The target was a META domain-containing protein from Falsigemmobacter.

Target sequence: MLRPFLPAALLLTLALPGFAQTAPTAAPQAPAAPAAFGQTLSGAEWKVTRLTALSRIEGEAPGISFGKDARVSGSSGCNRYMGGYSQDGQSLTFTELAGTMMACPPQRMELEQQMLGALGQVKGFLITPGGALELYGDTGLLLRAER

Starting minibinder sequence: MDERERRERLLDEIFKFLRFLQEISQRLVENGADPTETAKNFFYFSRFYQSFFYENFEIDEEDYRRFARFQLEFFDFLLEESERN

Co-folded model of the target and the binder:
């Protein structure tokens, strides 16, 4: 029924054609303009000034601190959170986040839901010439923060 | 026993248990457990007991502050441990 050699043969053929590939197919895309220069994610806490899913932020602004060893922490507006992030050029993702689970008034819980939801959708970032952080996902701008 | 006394007794027992869980969690992290994973487990149980209390009694501002203070203090410990590694 199953040919025990089929997978191996396929793998060998794929390896041979040189992938050659060829190579540098991807090159053109990643290079964030000076990733080292645009890498100012770490430093003072970023205070969120806009969440695209909300018309405005009421109450205490959520925060994002990028720490050592690709660690991140902050405030969602109600709870505190911690976790990791991964950065490659302008690509950015947040890894599994954990946090306190306090109960807050409904407006603060909505802020938290939208903040944490936005973080889960992030795929990239920009830091503007004015120094603002902008986080982007597949739908466009998710949030903007300042420090 | 009246309702207020029963409420206070339940609250004290909840915090006694949560403090026990905190001590175990702290010892695990000091012995190498991952602080982020420990945070997920600890705050899940903290929320369970907090929600149980809120669903059965009217809470006041002091109750809220007691739960919040407890969680924030331990969160700060776990965050500091996560930054050491």
């Amino acid at each position: 029924m199953l040919r025990p050699f089929l997978p191996a043969a396929l793998l060998l053929t794929l390896a041979l054609p040189g992938f050659a590939q060829t190579a540098p197919t991807a090159a053109p895309q990643a290079p964030a303009a000076p990733a080292a220069f645009g890498q100012t994610l770490s430093g003072a806490e970023w205070k969120v000034t806009r969440l695209t899913a909300l018309s405005r932020i009421e109450g205490e602004a959520p925060g994002i601190s990028f720490g050592k060893d690709a660690r991140v922490s902050g405030s969602s507006g109600c709870n505190r959170y911690m976790g990791g992030y991964s950065q490659d050029g302008q690509s950015l993702t947040f890894t599994e986040l954990a946090g306190t689970m306090m109960a807050c008034p409904p407006q603060r819980m909505e802020l938290e839901q939208q903040m944490l939801g936005a973080l889960g959708q992030v795929k990239g970032f920009l830091i503007t010439p004015g120094g603002a952080l902008e986080l982007y996902g597949d739908t466009g701008l998710l949030l903007r923060a300042e420090r | 026993m009246d309702e207020r006394e029963r409420r206070e007794r339940l609250l004290d027992e909840i915090f006694k248990f949560l403090r026990f869980l905190q001590e175990i969690s702290q010892r695990l992290v000091e012995n190498g457990a991952d602080p982020t994973e420990t945070a997920k487990n600890f705050f899940y149980f903290s929320r369970f007991y907090q929600s149980f209390f809120y669903e059965n009694f009217e809470i006041d501002e002091e109750d809220y502050r007691r739960f919040a203070r407890f969680q924030l203090e331990f969160f700060d410990f776990l965050l500091e441990e996560s930054e050491r590694n």

All structures and binding effects here are model predictions, and experiments might show otherwise.

The first step swapped binder Pro35 to Leu in helix 2, where the proline had no steady contact with the target. With Leu35 in place, the binder roughly matched the starting design in predicted binding. The leucine found no steady partner either, while binder Asp76 lost its salt bridge to target Arg80 and binder Leu79 left target Ser73, apparently at little cost. The starting design remained the current lead.

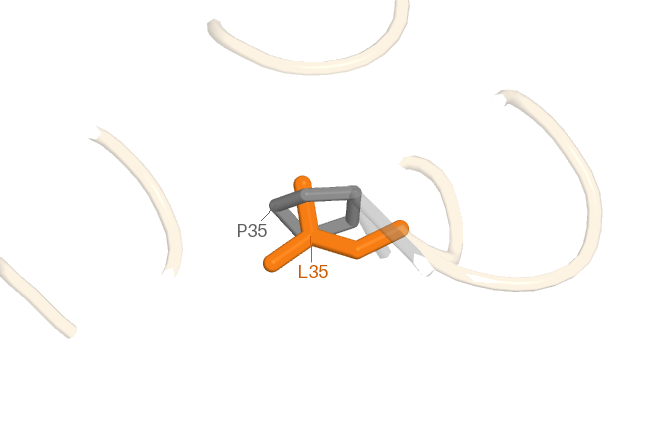
Binder Pro35 to Leu, with the old side chain gray and the new one orange; target residues, blue in close-ups, are too distant to appear here. Only one of the repeated predictions is pictured each time, with dashes for its possible hydrogen bonds; the description keeps to bonds found in a majority of the models.

The second step combined Tyr64 to Arg and Leu79 to Ala in helix 3. Tyr64 had grazed target Ala103 and Cys104, and Leu79 had rested against target Ser73 and Met82. In the prediction, the pair seemed to hurt binding and was dropped. No reliable bound arrangement emerged. Shortening the leucine may have removed hydrophobic cover from target Met82, although the arginine could also have contributed.

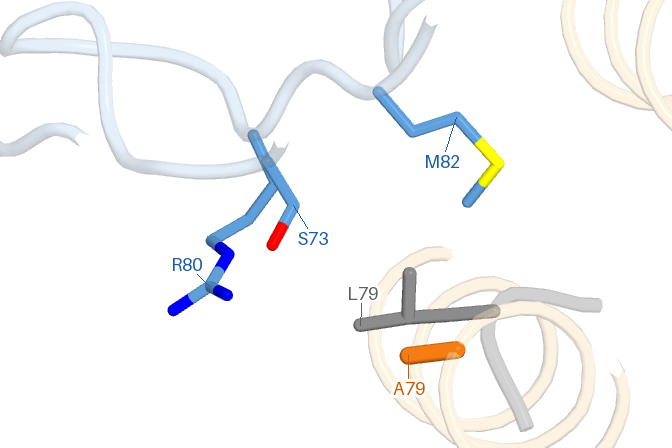
Binder Leu79 to Ala, beside target Ser73, Arg80 and Met82.

Next came Lys40 to Met in helix 2, with Phe75 to Tyr and Leu78 to Tyr in helix 3. Lys40 had formed a salt bridge with target Glu96 and touched Ala98, Phe75 had lain against target Arg80, Tyr81, Met82 and Thr100, and Leu78 had met the same methionine. When these swaps went in, predicted affinity fell sharply, and the current lead stood. The variant could not be placed with confidence. Methionine cannot form a salt bridge, and the tyrosines brought bulk and hydroxyls that may have fitted poorly around target Met82.

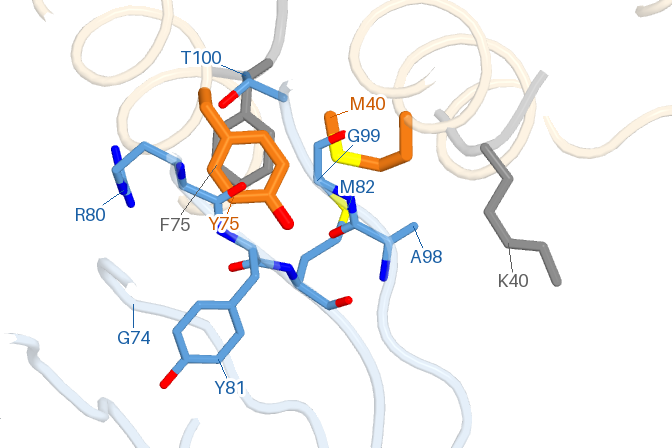
Binder Phe75 to Tyr and Lys40 to Met, overlaid on the earlier design's pose, near target Arg80, Tyr81, Met82, Ala98 and Thr100.

The fourth step swapped Thr36 to Asn in helix 2, Leu79 to Phe in helix 3 and Asn85 to Lys at the binder's end. Thr36 had brushed target Arg71, Met82, Glu96 and Ala98, Leu79 had contacted target Ser73 and Met82, and Asn85 had just reached target Asp69. Set against the current lead, the variant was a weaker predicted binder and was discarded. Its position on the target was uncertain. A polar amide or a bulky ring near target Met82 may have been unwelcome.

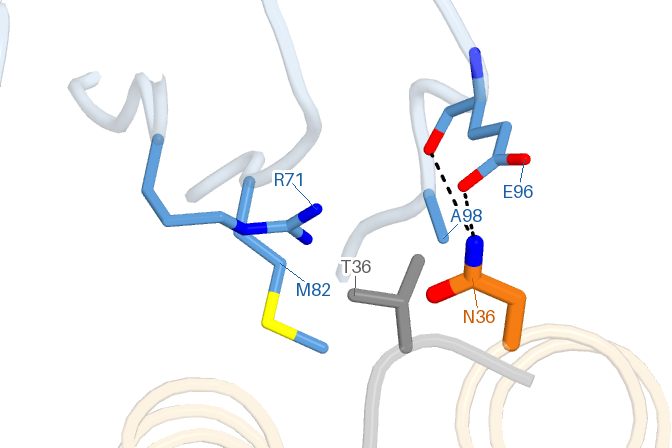
Binder Thr36 to Asn, with target Arg71, Met82, Glu96 and Ala98.

The fifth step made a swap in each helix: Gln26 to Lys, Glu37 to Lys and Ser82 to Glu. The first two positions had no steady target contact, and Ser82 had skimmed target Arg71 and Met82. In the presence of these swaps, modelled binding appeared enhanced, and the variant became the current lead. Glu82 lay against target Arg71 and formed a salt bridge with it, while neither lysine engaged the target. Binder Glu83 gained a backbone hydrogen bond to target Lys68, though binder Asp76 lost its bridge to target Arg80 and binder Leu79 left target Ser73. The new charge pair was a plausible cause, but it was not tested alone.

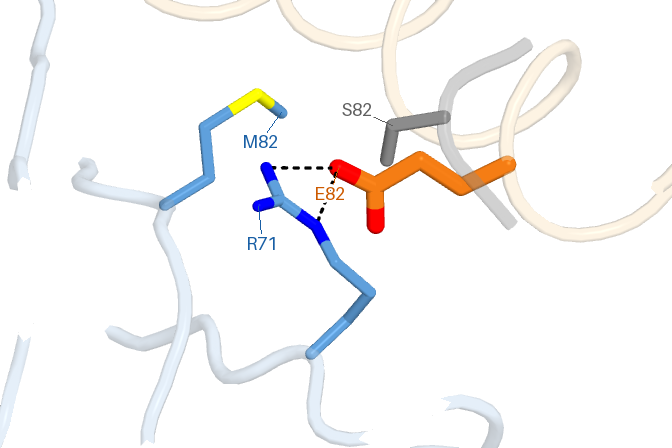
Binder Ser82 to Glu, beside target Arg71 and Met82.

The binder was then altered by Thr36 to Ile and Tyr64 to Asn. In the current lead, Thr36 had hydrogen-bonded to target Arg71 and touched Glu96, while Tyr64 had hydrogen-bonded to the backbone of target Ala103. The predicted grip tightened, and both swaps were kept. Ile36 nestled against target Met82, Gly83, Glu96 and Ala98, binder Lys40 added packing against that glutamate, and Asn64 had no steady partner. Nonpolar packing may have outweighed the lost hydrogen bonds, which would also fit the poorer showing of the variant with polar Asn36.

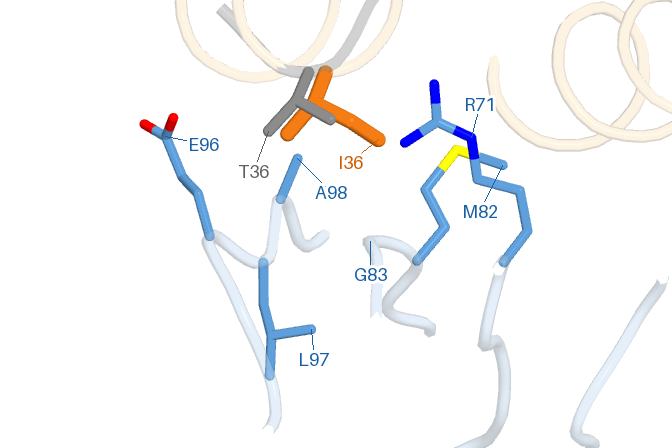
Binder Thr36 to Ile, among target Arg71, Met82, Gly83, Glu96 and Ala98.

The seventh step paired Ala68 to Trp with Gln71 to His in helix 3. Ala68 had sat against target Met102, while Gln71 had touched target Thr100 and hydrogen-bonded to the backbone of target Met101. With both in place, the binder was predicted to underperform the current lead by a wide margin, so neither was retained. No dependable complex emerged. Tryptophan may have been too large for the alanine's space, and histidine may have missed the backbone bond that flexible glutamine could reach.

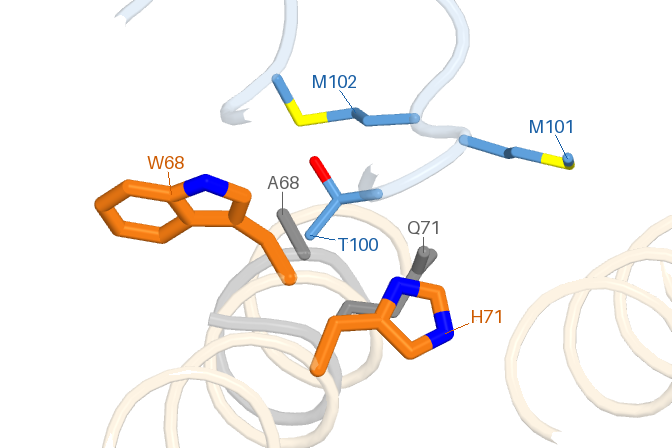
Binder Gln71 to His and Ala68 to Trp, with target Thr100, Met101 and Met102.

The eighth step swapped Arg19 to Tyr in helix 1, where the arginine had no steady target contact. The swap seemed to help computed binding and was carried forward. The tyrosine did not engage the target either, and binder Ile36 lost its contact with target Ala98. The gain belonged to this single swap, but the contacts did not explain it.

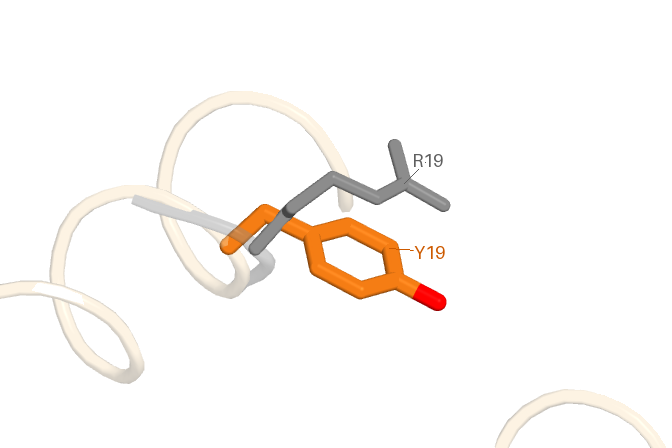
Binder Arg19 to Tyr, with no target residue near enough to draw.

Ala39 to Tyr in helix 2 and Asn85 to Glu at the binder's end followed. Ala39 had lightly touched target Ala98, and Asn85 had grazed target Lys68 and Asp69. When the pair was introduced, predicted affinity dropped steeply, and the current lead was unchanged. The binding arrangement was left unresolved. A large ring in place of a methyl group may have crowded the target loop around Ala98, although the glutamate's part was unknown.

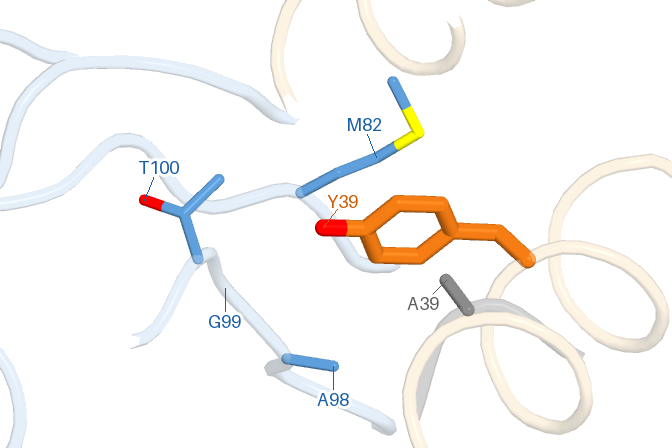
Binder Ala39 to Tyr, near target Met82, Ala98, Gly99 and Thr100.

The tenth step joined Pro35 to Leu with Phe45 to Ile, both in helix 2. Pro35 by now brushed target Arg71, while Phe45 had no steady target contact. Compared with the current lead, this variant was a far weaker predicted binder and was set aside. Leu35 only grazed target Met82, and Ile45 found no target partner, so the contacts offered little explanation. Since Leu35 alone had been neutral in the starting design, suspicion fell on the loss of Phe45, whose ring may have supported the binder's own fold.

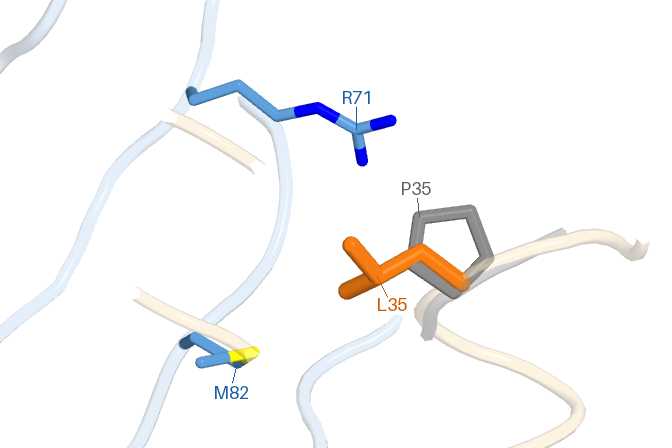
Binder Pro35 to Leu, with target Arg71 and Met82.

The next step made Gln71 to Glu, Phe75 to Leu and Glu82 to Asp along helix 3. Gln71 had contacted target Thr100 and Met101, bonding to the latter's backbone. Phe75 had covered target Arg80, Tyr81, Met82 and Thr100, and Glu82 had paired with target Arg71. In the presence of these swaps, modelled binding appeared greatly diminished, and none was kept. No trustworthy placement was found. Each swap looked conservative but may have removed something useful: glutamate lacks glutamine's hydrogen bond donor, leucine lacks a broad aromatic face, and aspartate has less reach than glutamate.

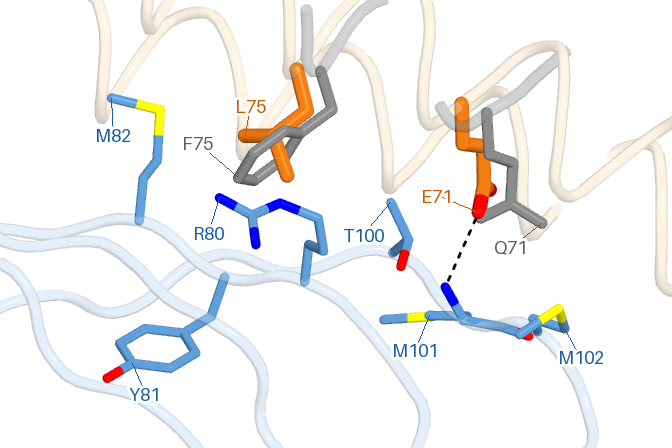
Binder Phe75 to Leu and Gln71 to Glu, with target Arg80, Tyr81, Met82, Thr100, Met101 and Met102.

The binder was next altered by Glu23 to Asp in helix 1 and Glu58 to Pro in a loop. Neither glutamate had been in steady contact with the target. The computed grip tightened, making this variant the current lead. The new residues also stayed clear of the interface, so contacts did not account for the result. Proline may have stiffened the loop between the binding helices, but the swaps were not separated.

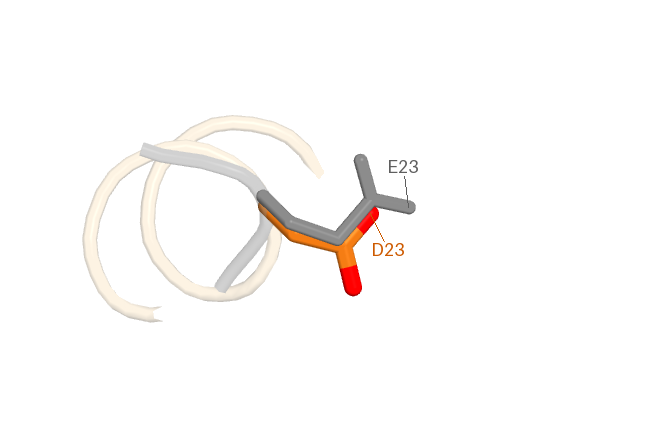
Binder Glu23 to Asp, with no target residue close enough to show.

The thirteenth step brought Gln71 to Pro, Asp76 to Glu and Leu78 to Tyr into helix 3. Gln71 had held the backbone of target Met101 and touched Thr100, Asp76 had just reached target Arg80, and Leu78 had leaned on target Met82. With these in place, the binder fell far short of the current lead in predicted binding and was dropped. Its bound position could not be established. Proline cannot supply glutamine's hydrogen bond and tends to disrupt a helix, while Tyr78 may again have crowded target Met82.

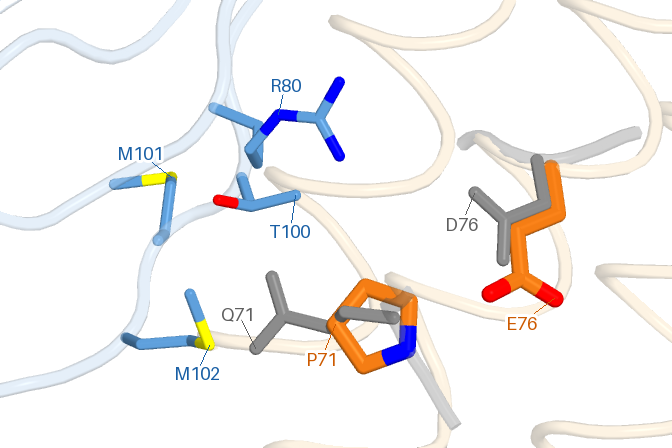
Binder Gln71 to Pro and Asp76 to Glu, overlaid on the earlier design's pose, with target Arg80, Thr100, Met101 and Met102.

Phe75 to Met and Glu82 to Gln came next. The phenylalanine had lain across target Arg80, Tyr81, Met82 and Thr100, and the glutamate had formed the salt bridge to target Arg71. The pair seemed to hurt predicted binding severely and was not adopted. Met75 kept the same neighbors, and Gln82 still touched target Arg71, but without the salt bridge. Binder Leu72 gained contact with target Arg80, while binder Leu79 left target Met82 and binder Glu83 lost its bond to target Lys68. Touching the same residues was apparently no substitute for the ring, the charge or both.

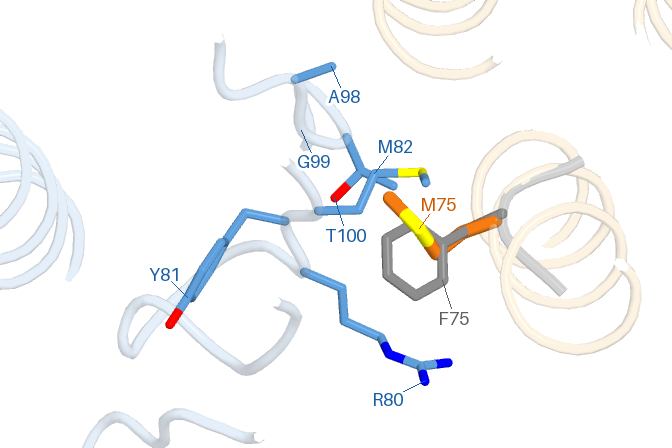
Binder Phe75 to Met, among target Arg80, Tyr81, Met82 and Thr100.

The fifteenth step swapped Tyr44 to Gln in helix 2 and Leu78 to Met in helix 3. Tyr44 had skimmed target Met101, and Leu78 had rested on target Met82. Set against the current lead, the variant was a weaker predicted binder and was discarded. Gln44 settled against target Met101 and Met78 still met target Met82, but binder Leu79 lost its contact there. Flexible methionine may have disturbed the fit of the neighboring leucine, though losing the tyrosine ring could also have mattered.

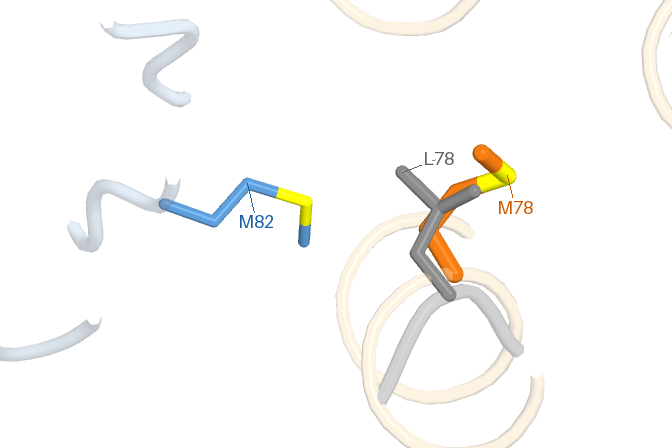
Binder Leu78 to Met, beside target Met82.

The sixteenth step combined Pro35 to Leu and Glu55 to Lys in helix 2 with Arg65 to Glu in helix 3. Pro35 had grazed target Arg71, and the others had no steady target contact. In the presence of these swaps, modelled binding appeared enhanced, and the variant became the current lead. Leu35 brushed target Met82 and binder Ile36 regained target Ala98, while Lys55 and Glu65 had no steady target partners. Leu35 had now appeared in neutral, poorer and better variants, so the gain may have depended on the charge changes or on the combination.

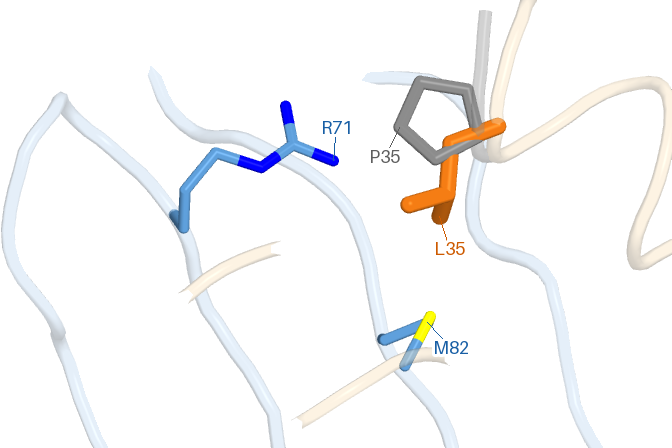
Binder Pro35 to Leu, near target Arg71 and Met82.

This design was the best overall, with a confidently modelled interface and far better predicted binding than the start. It carried Arg19 to Tyr, Glu23 to Asp, Gln26 to Lys, Pro35 to Leu, Thr36 to Ile, Glu37 to Lys, Glu55 to Lys, Glu58 to Pro, Tyr64 to Asn, Arg65 to Glu and Ser82 to Glu.

Final sequence: MDERERRERLLDEIFKFLYFLQDISKRLVENGADLIKTAKNFFYFSRFYQSFFYKNFPIDEEDNERFARFQLEFFDFLLEEEERN

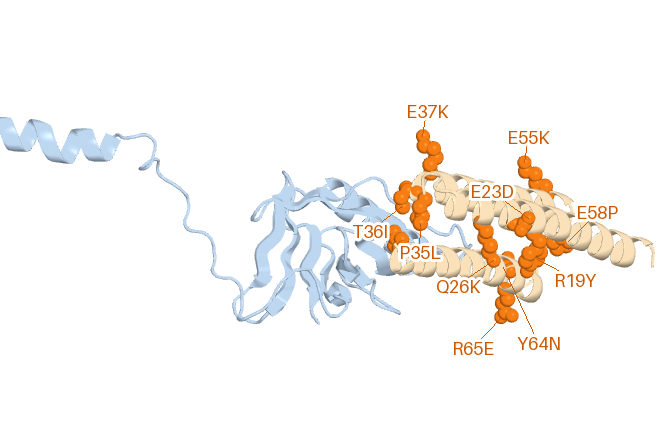
The final complex, with the target pale blue, the binder pale orange and the side chains that differ from the start as orange spheres.

The predictions favored a largely hydrophobic face on binder helices 2 and 3. Aromatic Phe75 lay against target Arg80, Tyr81, Met82 and Thr100, while the binder's branched Ile36, Leu78 and Leu79 gathered around target Met82. Along the neighboring target loop, binder Phe43 covered target Gly99 and Thr100, binder Arg47 lay against target Met101, and binder Ala68 and Leu72 met target Met102. The favored polar groups on the binder each had a partner: positive Lys40 for target Glu96, long and negative Glu82 for target Arg71, and the amide of Gln71 for the backbone of target Met101.

The predictions disfavored variants that put large rings at binder positions 39, 68, 78 or 79, replaced Gln71, Phe75 or the leucines at 78 and 79, or gave up either salt bridge. These swaps came in groups, so each warning remained an inference. Binder positions away from the interface also counted: the predictions favored Tyr19 and, less directly, keeping Phe45.